Interviewer: What is the target?

Designer: It is an ArsR-family transcriptional regulator from Sutterellaceae, possibly just one domain of it. The binder is a helical minibinder of 81 residues.

Interviewer: Here is the target sequence: MAQFPEIYTEQAKIFKAIGHPARLMMVEALLEGPKTVSELTAIVQLEMPTVSRHLNCLKEAQVVKSEKKGNSIIYSVELTCLKNFLHCSRSVVVMKKSKTLL

And the starting binder: SKEEVRRLLRRLIEIAKREGNMYRLVEFLAAYIMLEEGQSYKMIRNDLKIQASILRKSGIEASPEMERVFEELIELLRRLA

Predicted structure:
């Protein structure tokens, strides 16, 4: 009765996964190219266990994937179409704020 | 200094507007907002480099004038960080 169609429930899990500042930064960094956890910690300036937890969240939602390359685990974006959405949402934010700063 | 960063960003914003490069305009406006909100130079530099890389890979090129000012800004942020 109060349940939504399953497709919307599954789509919402994707948006919930990217709906965190740290995870947005990680997704944008990974859109630039595949990276290790160590490289991502340097970019987002968080501790490695915290970054790993966020990456697992993104991986569970199938936003990113991981692959073992030798002794390293490499993350990459699975949903590359996100780059258009992230740019669009960023433009909304900057256009609104720039009216009061410029 | 912060004033020098602001001046270079304003130049980049004006170049992007003049050239009709709305993608790079969004990039520079975001950096300007981060600067005025007190974000660290390291974070601003990182964001600028990541966004520029994504845009270049998507075929959004910077003019020689924009590229020269952009590189000046990136180097300034490196020194200040």
């Amino acid at each position: 009765m109060a349940q939504f169609p399953e497709i919307y429930t599954e789509q919402a899990k994707i948006f919930k996964a990217i709906g965190h500042p740290a995870r947005l930064m990680m997704v944008e960094a990974l859109l630039e190219g595949p990276k290790t956890v160590s490289e991502l910690t340097a970019i987002v300036q968080l501790e490695m266990p915290t970054v790993s937890r966020h990456l697992n969240c993104l991986k569970e939602a199938q936003v990113v994937k991981s692959e073992k390359k030798g002794n390293s685990i490499i993350y990459s974006v699975e949903l590359t179409c996100l780059k258009n959405f992230l740019h669009c949402s960023r433009s909304v934010v900057v256009m609104k704020k720039s009216k009061t700063l410029l | 200094s912060k004033e020098e960063v602001r001046r270079l960003l304003r130049r980049l914003i004006e170049i992007a507007k003049r050239e009709g490069n709305m993608y790079r305009l969004v990039e520079f406006l975001a950096a300007y907002i981060m600067l005025e909100e007190g974000q660290s130079y390291k974070m601003i530099r990182n964001d600028l480099k990541i966004q520029a890389s994504i845009l270049r890979k998507s075929g959004i090129e910077a003019s020689p004038e924009m590229e020269r000012v952009f590189e000046e800004l990136i180097e300034l942020l490196r020194r200040l960080a």

Where is the site?

Designer: It is mostly helical. The binder's second helix lies along the target's His87 to Leu102, while its third meets the region from Met25 to Gln45 and reaches Lys83 and Arg90. All structures and binding effects we discuss are computed predictions, not experimental measurements.

Interviewer: Each round changes the parent sequence, the best binder so far. What comes of Met34→Tyr and Glu36→Asp, in the second helix?

Designer: Predicted binding is essentially unchanged, so the parent stays. Tyr34 hydrogen-bonds to the target's Arg90, which methionine only grazed, and Asp36 gains contact with the target's Leu101. Losing the salt bridge from binder Glu37 to target Lys97 may offset these gains.

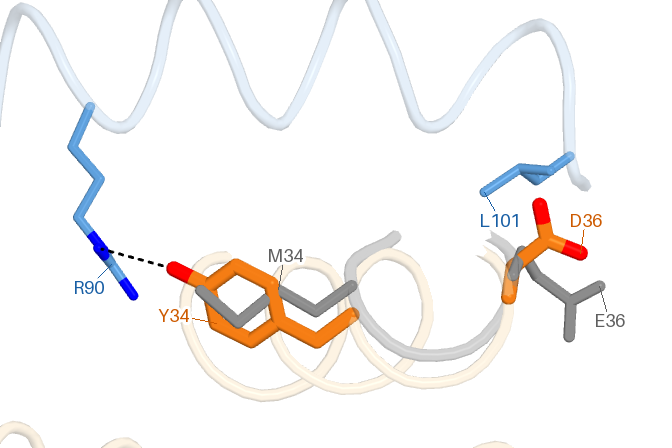
Met34→Tyr and Glu36→Asp beside target Arg90 and Leu101, with old side chains gray, new ones orange and target residues blue. Only one of the repeated predictions is pictured each time, with dashes for its possible hydrogen bonds; a bond that most other predictions lack is treated as absent in the text.

Interviewer: What about Met34→Glu, with Asn46→Arg in the third helix?

Designer: The predicted effect is negative. Both original residues touch the target lightly, Asn46 at its Ala42 and Ile43. The variant cannot be placed reliably, so the cause is unclear.

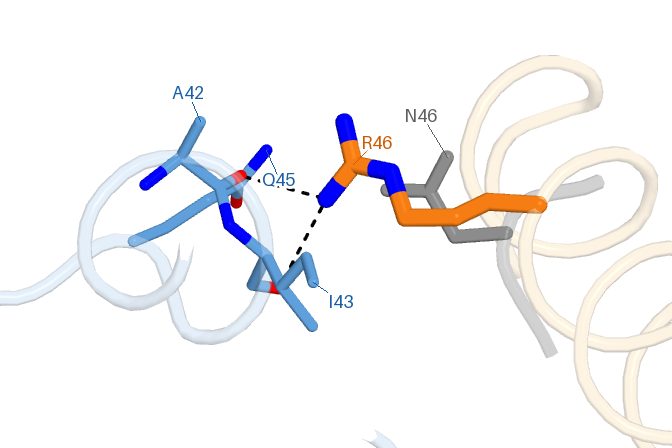
Asn46→Arg near target Ala42, Ile43 and Gln45.

Interviewer: And Val26→Gly with Leu29→Gln, in the second helix?

Designer: Predicted binding is sharply reduced, with no dependable model of the complex. Val26 rests against the target's His87, Arg90, Ser91 and Val94, and Leu29 against its Val94 and Met95. Removing one side chain and making the other polar probably strips away hydrophobic packing.

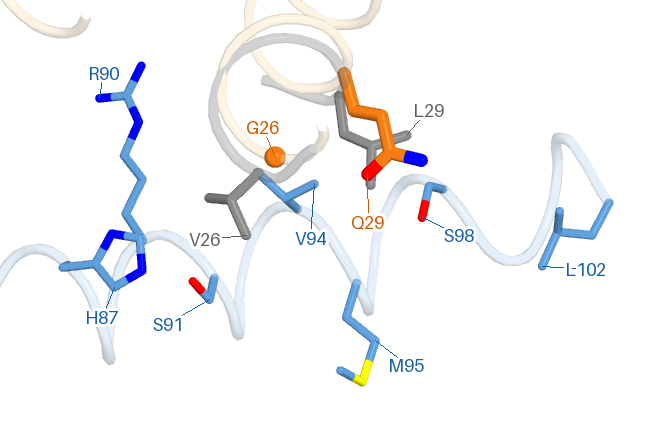
Val26→Gly and Leu29→Gln with target His87, Arg90, Val94 and Met95.

Interviewer: On the same helix, Ala30→Phe and Glu36→His?

Designer: The score is about level, and neither is kept. Phe30 lies against the target's Arg90 and Val94, which alanine hardly reached, and His36 meets its Leu101. Binder Leu29 loses target Met95, however. Added contacts need not bring a net gain.

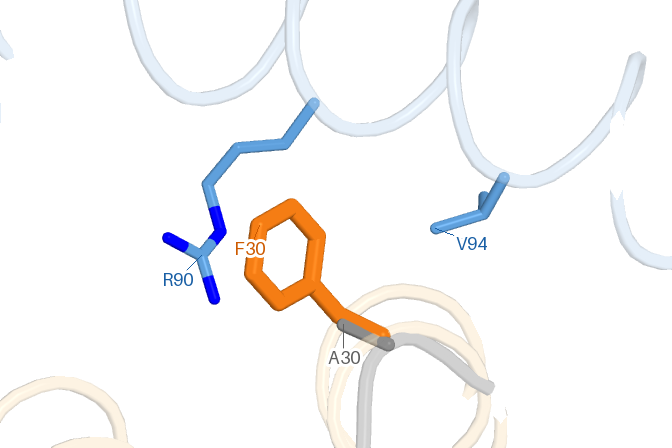
Ala30→Phe beside target Arg90 and Val94.

Interviewer: Suppose Val26→Gly and Leu29→Gln come with Ile50→His, in the third helix?

Designer: That is far inferior by the score, and its placement is uncertain. Ile50 normally contacts the target's Ala29 and Glu32, but the other two changes already fare badly together, so histidine's part is unknown.

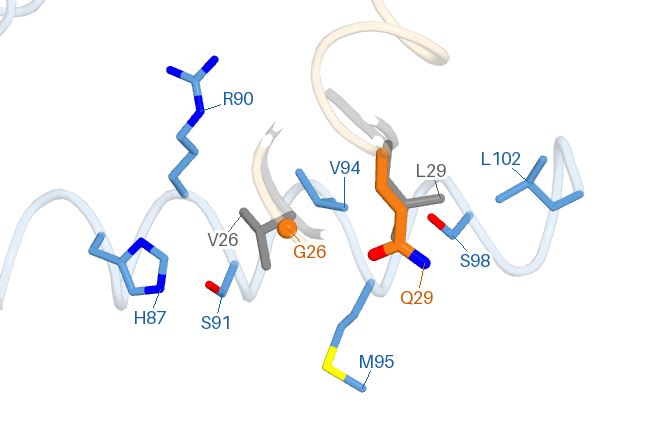
Leu29→Gln and Val26→Gly near target Ser91, Val94 and Met95.

Interviewer: How do Leu29→Glu and Glu37→Arg fare?

Designer: Predicted binding is reduced. No trustworthy structure emerges, but a charge would plausibly sit poorly against the target's Val94 and Met95, and arginine could repel the target's Lys97, which glutamate attracts.

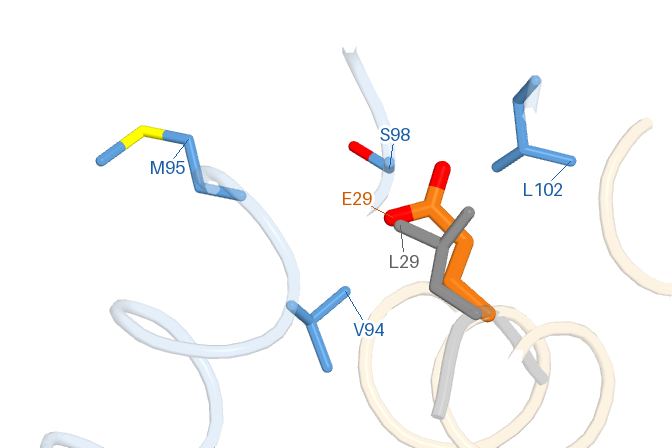
Leu29→Glu near target Val94, Met95, Ser98 and Leu102.

Interviewer: Take Tyr23→Lys in the second helix and Gln51→His in the third.

Designer: Predicted binding is improved, and this becomes the parent sequence. Lys23 keeps tyrosine's contact with target His87. Like glutamine, His51 hydrogen-bonds to target Glu28 and leans on Arg90. The gain may be indirect: binder Glu27 now forms a salt bridge with Arg90, and binder Ile50 reaches target Ile43. Neither change can be credited alone.

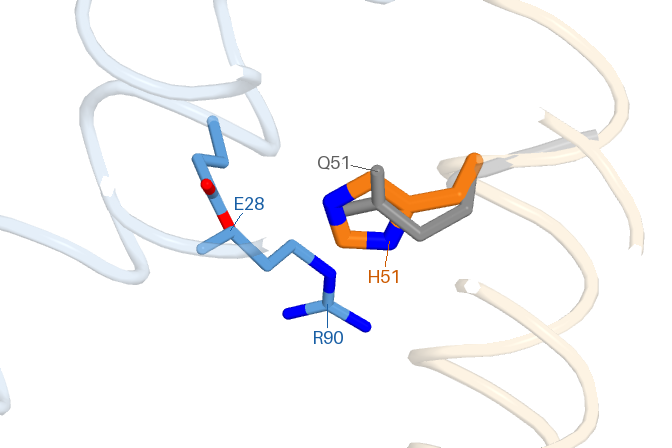
Gln51→His with target Glu28 and Arg90.

Interviewer: What if Ile33→Tyr, in the second helix, accompanies the reversal His51→Gln?

Designer: The result is inferior by the score. Ile33 spans the target's Val94, Lys97 and Leu101, whereas tyrosine holds only Lys97, adding a hydrogen bond. Binder Glu37 loses its salt bridge to that lysine. Gln51 keeps histidine's partners, so I suspect the ring, though it isn't isolated.

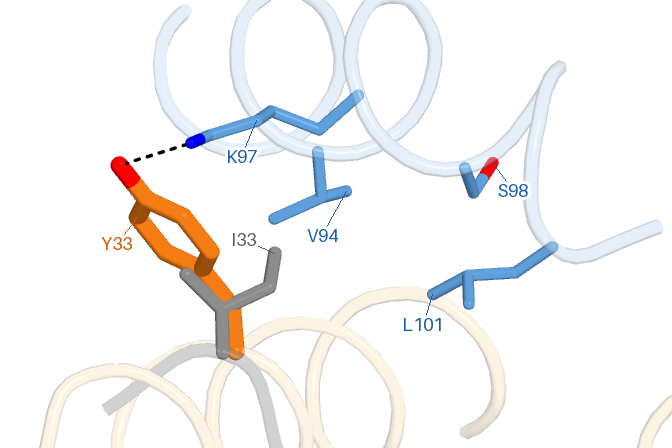
Ile33→Tyr among target Val94, Lys97, Ser98 and Leu101.

Interviewer: And Glu37→Trp, Asp47→Glu and Ile50→Ala, across both helices?

Designer: The predicted effect is strongly negative, leaving no reliable arrangement to inspect. Tryptophan cannot form the salt bridge to target Lys97, and alanine probably loses packing against target Ala29 and Ile43. Glu47 keeps the charge with which aspartate pairs with target Arg90, but its longer reach might matter.

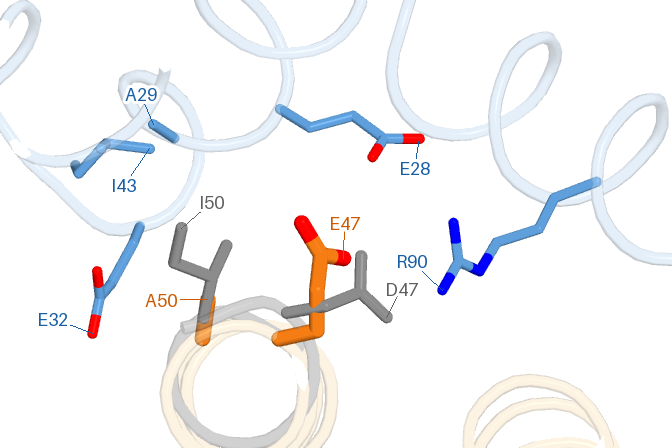
Asp47→Glu and Ile50→Ala with target Glu28, Ala29, Ile43 and Arg90.

Interviewer: What of Arg24→Tyr in the second helix and Leu73→Val in the fourth?

Designer: The predicted effect is positive, and both are carried forward. Neither position steadily touches the target, before or after. Elsewhere, binder Leu29 regains target Met95, and binder Asp47 no longer crowds the like-charged target Glu28, while His51 trades its hydrogen bond to Glu28 for packing. A subtle repositioning may be responsible.

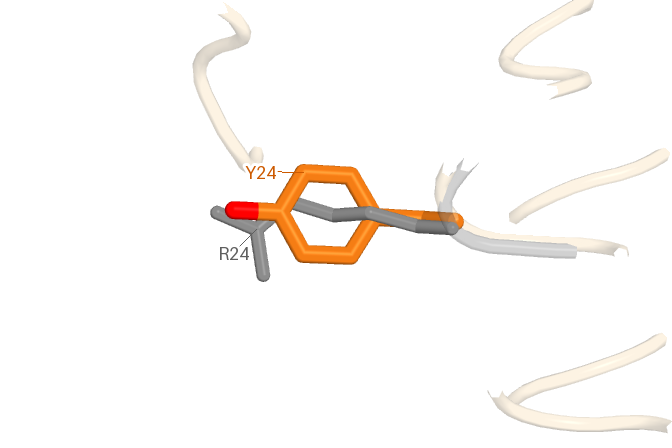
Arg24→Tyr, with no target residue near enough to draw.

Interviewer: Now Glu27→Lys, Leu29→Gln and Glu37→Gln, all in the second helix?

Designer: Predicted binding is greatly reduced. Lys27 hydrogen-bonds to target His87 but puts a positive charge beside Arg90, glutamate's former partner. Gln29 keeps target Val94 while losing Met95 and Ser98, and neutral Gln37 only brushes target Lys97. Charge pairing and hydrophobic packing both appear to suffer.

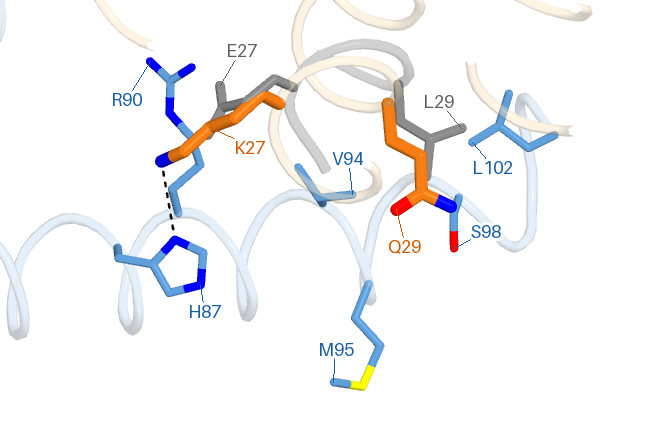
Leu29→Gln and Glu27→Lys with target His87, Arg90, Val94 and Met95.

Interviewer: How about Lys42→Gln and Arg45→Met in the third helix, with Glu61→Lys in a loop?

Designer: This is superior by the score and becomes the parent sequence. Lys42 skims the target's Ala42 and Gln45, its replacement only Gln45. The other two positions make no lasting contact either way, so the contacts don't explain the gain.

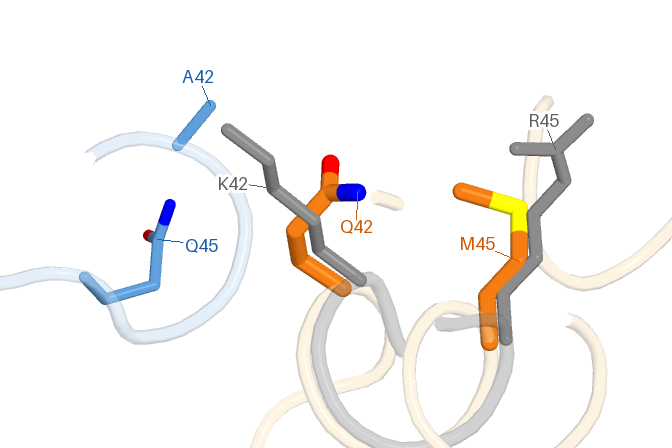
Lys42→Gln and Arg45→Met near target Ala42 and Gln45.

Interviewer: What happens with Glu37→Asp and Ile50→Tyr?

Designer: The predicted effect is heavily negative. Asp37 preserves the salt bridge to target Lys97. Tyr50 hydrogen-bonds to the backbone of target Glu28 and Ala29 but gives up Ile43, and binder Asn46 loses its hydrogen bond to that residue's backbone. The larger ring may unsettle the third helix.

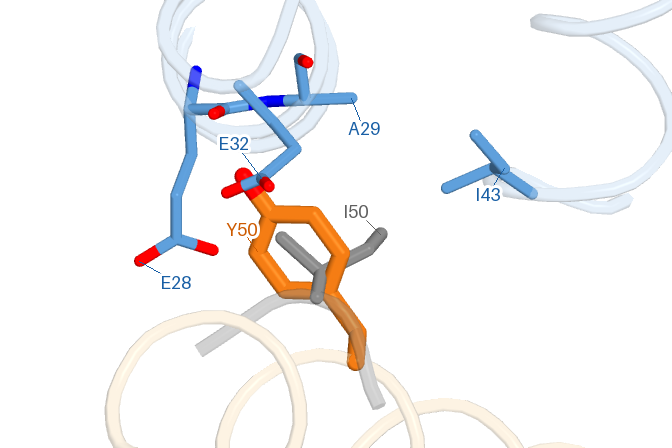
Ile50→Tyr among target Glu28, Ala29, Glu32 and Ile43.

Interviewer: And Asn46→Asp with Ile50→Val?

Designer: Predicted binding is much reduced. Aspartate lacks the amide donor with which asparagine can bond to the backbone of target Ile43. The shorter valine only grazes target Glu28, Ala29 and Glu32, where isoleucine nestled against Ala29 and Ile43. Either loss could matter.

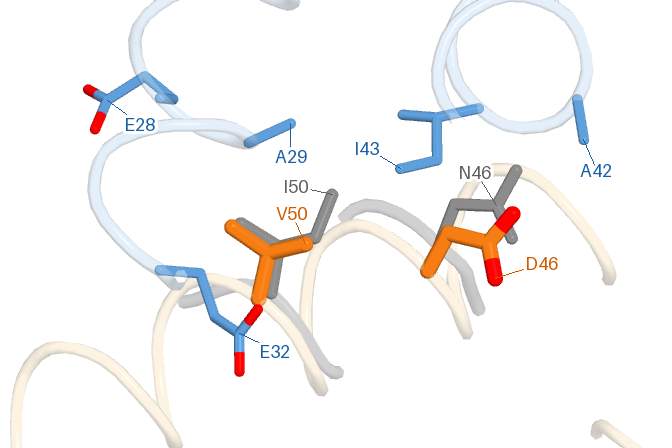
Ile50→Val and Asn46→Asp near target Ala29, Ala42 and Ile43.

Interviewer: What about Val26→Ile, with Lys57→Tyr in the third helix?

Designer: The pair is inferior by the score. Ile26 keeps target Ser91 and Val94 and adds Met95, though binder Leu29 loses that methionine. Tyr57 gives up lysine's salt bridge and backbone hydrogen bond with target Glu32, plausibly the greater cost.

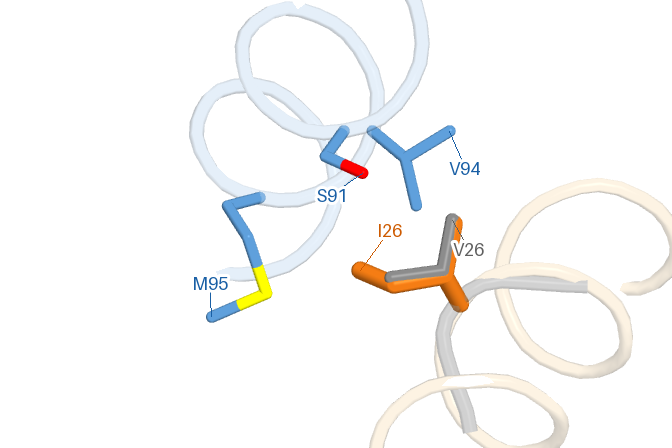
Val26→Ile beside target Ser91, Val94 and Met95.

Interviewer: Consider Ile33→Tyr with Asn46→Phe and Ser58→Asp, the latter two in the third helix.

Designer: Predicted binding is reduced by a wide margin. Tyr33 again loses target Val94, and binder Glu37 again parts from target Lys97. Phe46 lies against target Ala42 and Ile43 but cannot make asparagine's hydrogen bond. Asp58 turns serine's hydrogen bond with target Lys83 into a salt bridge, apparently without making up the difference.

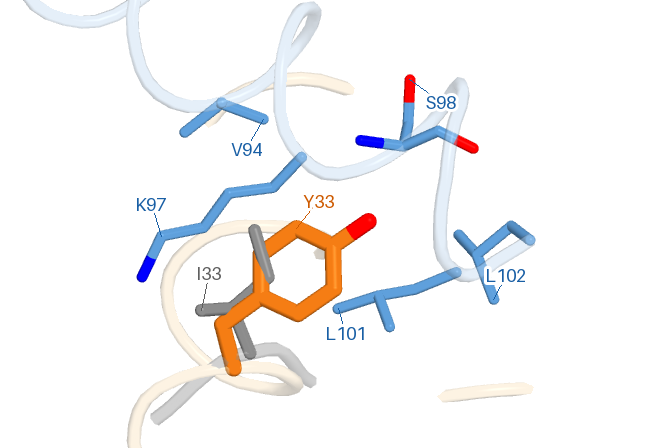
Ile33→Tyr with target Val94, Lys97, Ser98, Leu101 and Leu102.

Interviewer: And Glu37→Gly, with Ser53→Gln and Ser58→Gln in the third helix?

Designer: That is markedly inferior by the score. Glycine abandons target Lys97 and may loosen its own helix. Gln53 still touches target Glu32 but without serine's hydrogen bond, and Gln58 loses the bond to target Lys83. Serine's short reach may suit both spots.

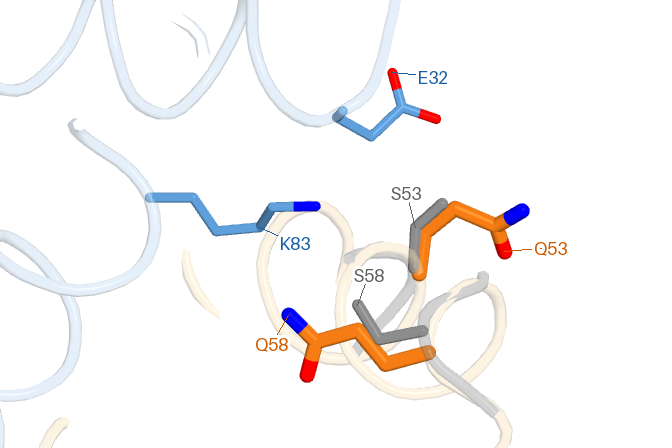
Ser53→Gln and Ser58→Gln with target Glu32 and Lys83.

Interviewer: Which design is best overall?

Designer: The one carrying Tyr23→Lys, Arg24→Tyr, Lys42→Gln, Arg45→Met, Gln51→His, Glu61→Lys and Leu73→Val. Its predicted binding is greatly improved over the start, and its interface is modelled with confidence.

Its sequence is: SKEEVRRLLRRLIEIAKREGNMKYLVEFLAAYIMLEEGQSYQMIMNDLKIHASILRKSGIKASPEMERVFEEVIELLRRLA

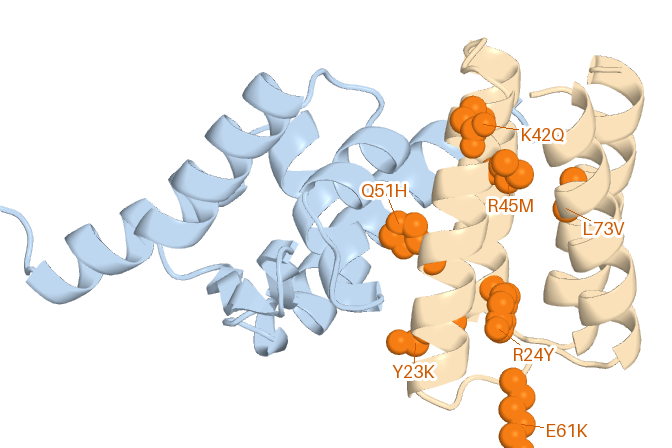
The whole final complex, with the target pale blue, the binder pale orange and side chains that differ from the start as orange spheres.

Interviewer: What does this target want from a binder?

Designer: The predictions favor aliphatic side chains at the center: the binder's Val26, Leu29 and Ile33 around target Val94, and its Ile50 against target Ala29 and Ile43. Around these they favor complementary charges, with binder Glu27 and Asp47 facing target Arg90, Glu37 facing target Lys97, and Lys57 facing target Glu32. The binder's Asn46, Ser53 and Ser58 supply hydrogen bonds to the target's Ile43 backbone, Glu32 and Lys83, while its His51 sits between target Glu28 and Arg90.

Since changes come in groups, the individual warnings are inferences. The predictions argue against glycine at binder position 26, polar residues at 29, tyrosine at 33, a larger or smaller side chain at 50, and removing or reversing the paired charges. They favor preserving that center while varying the rim and positions off the interface.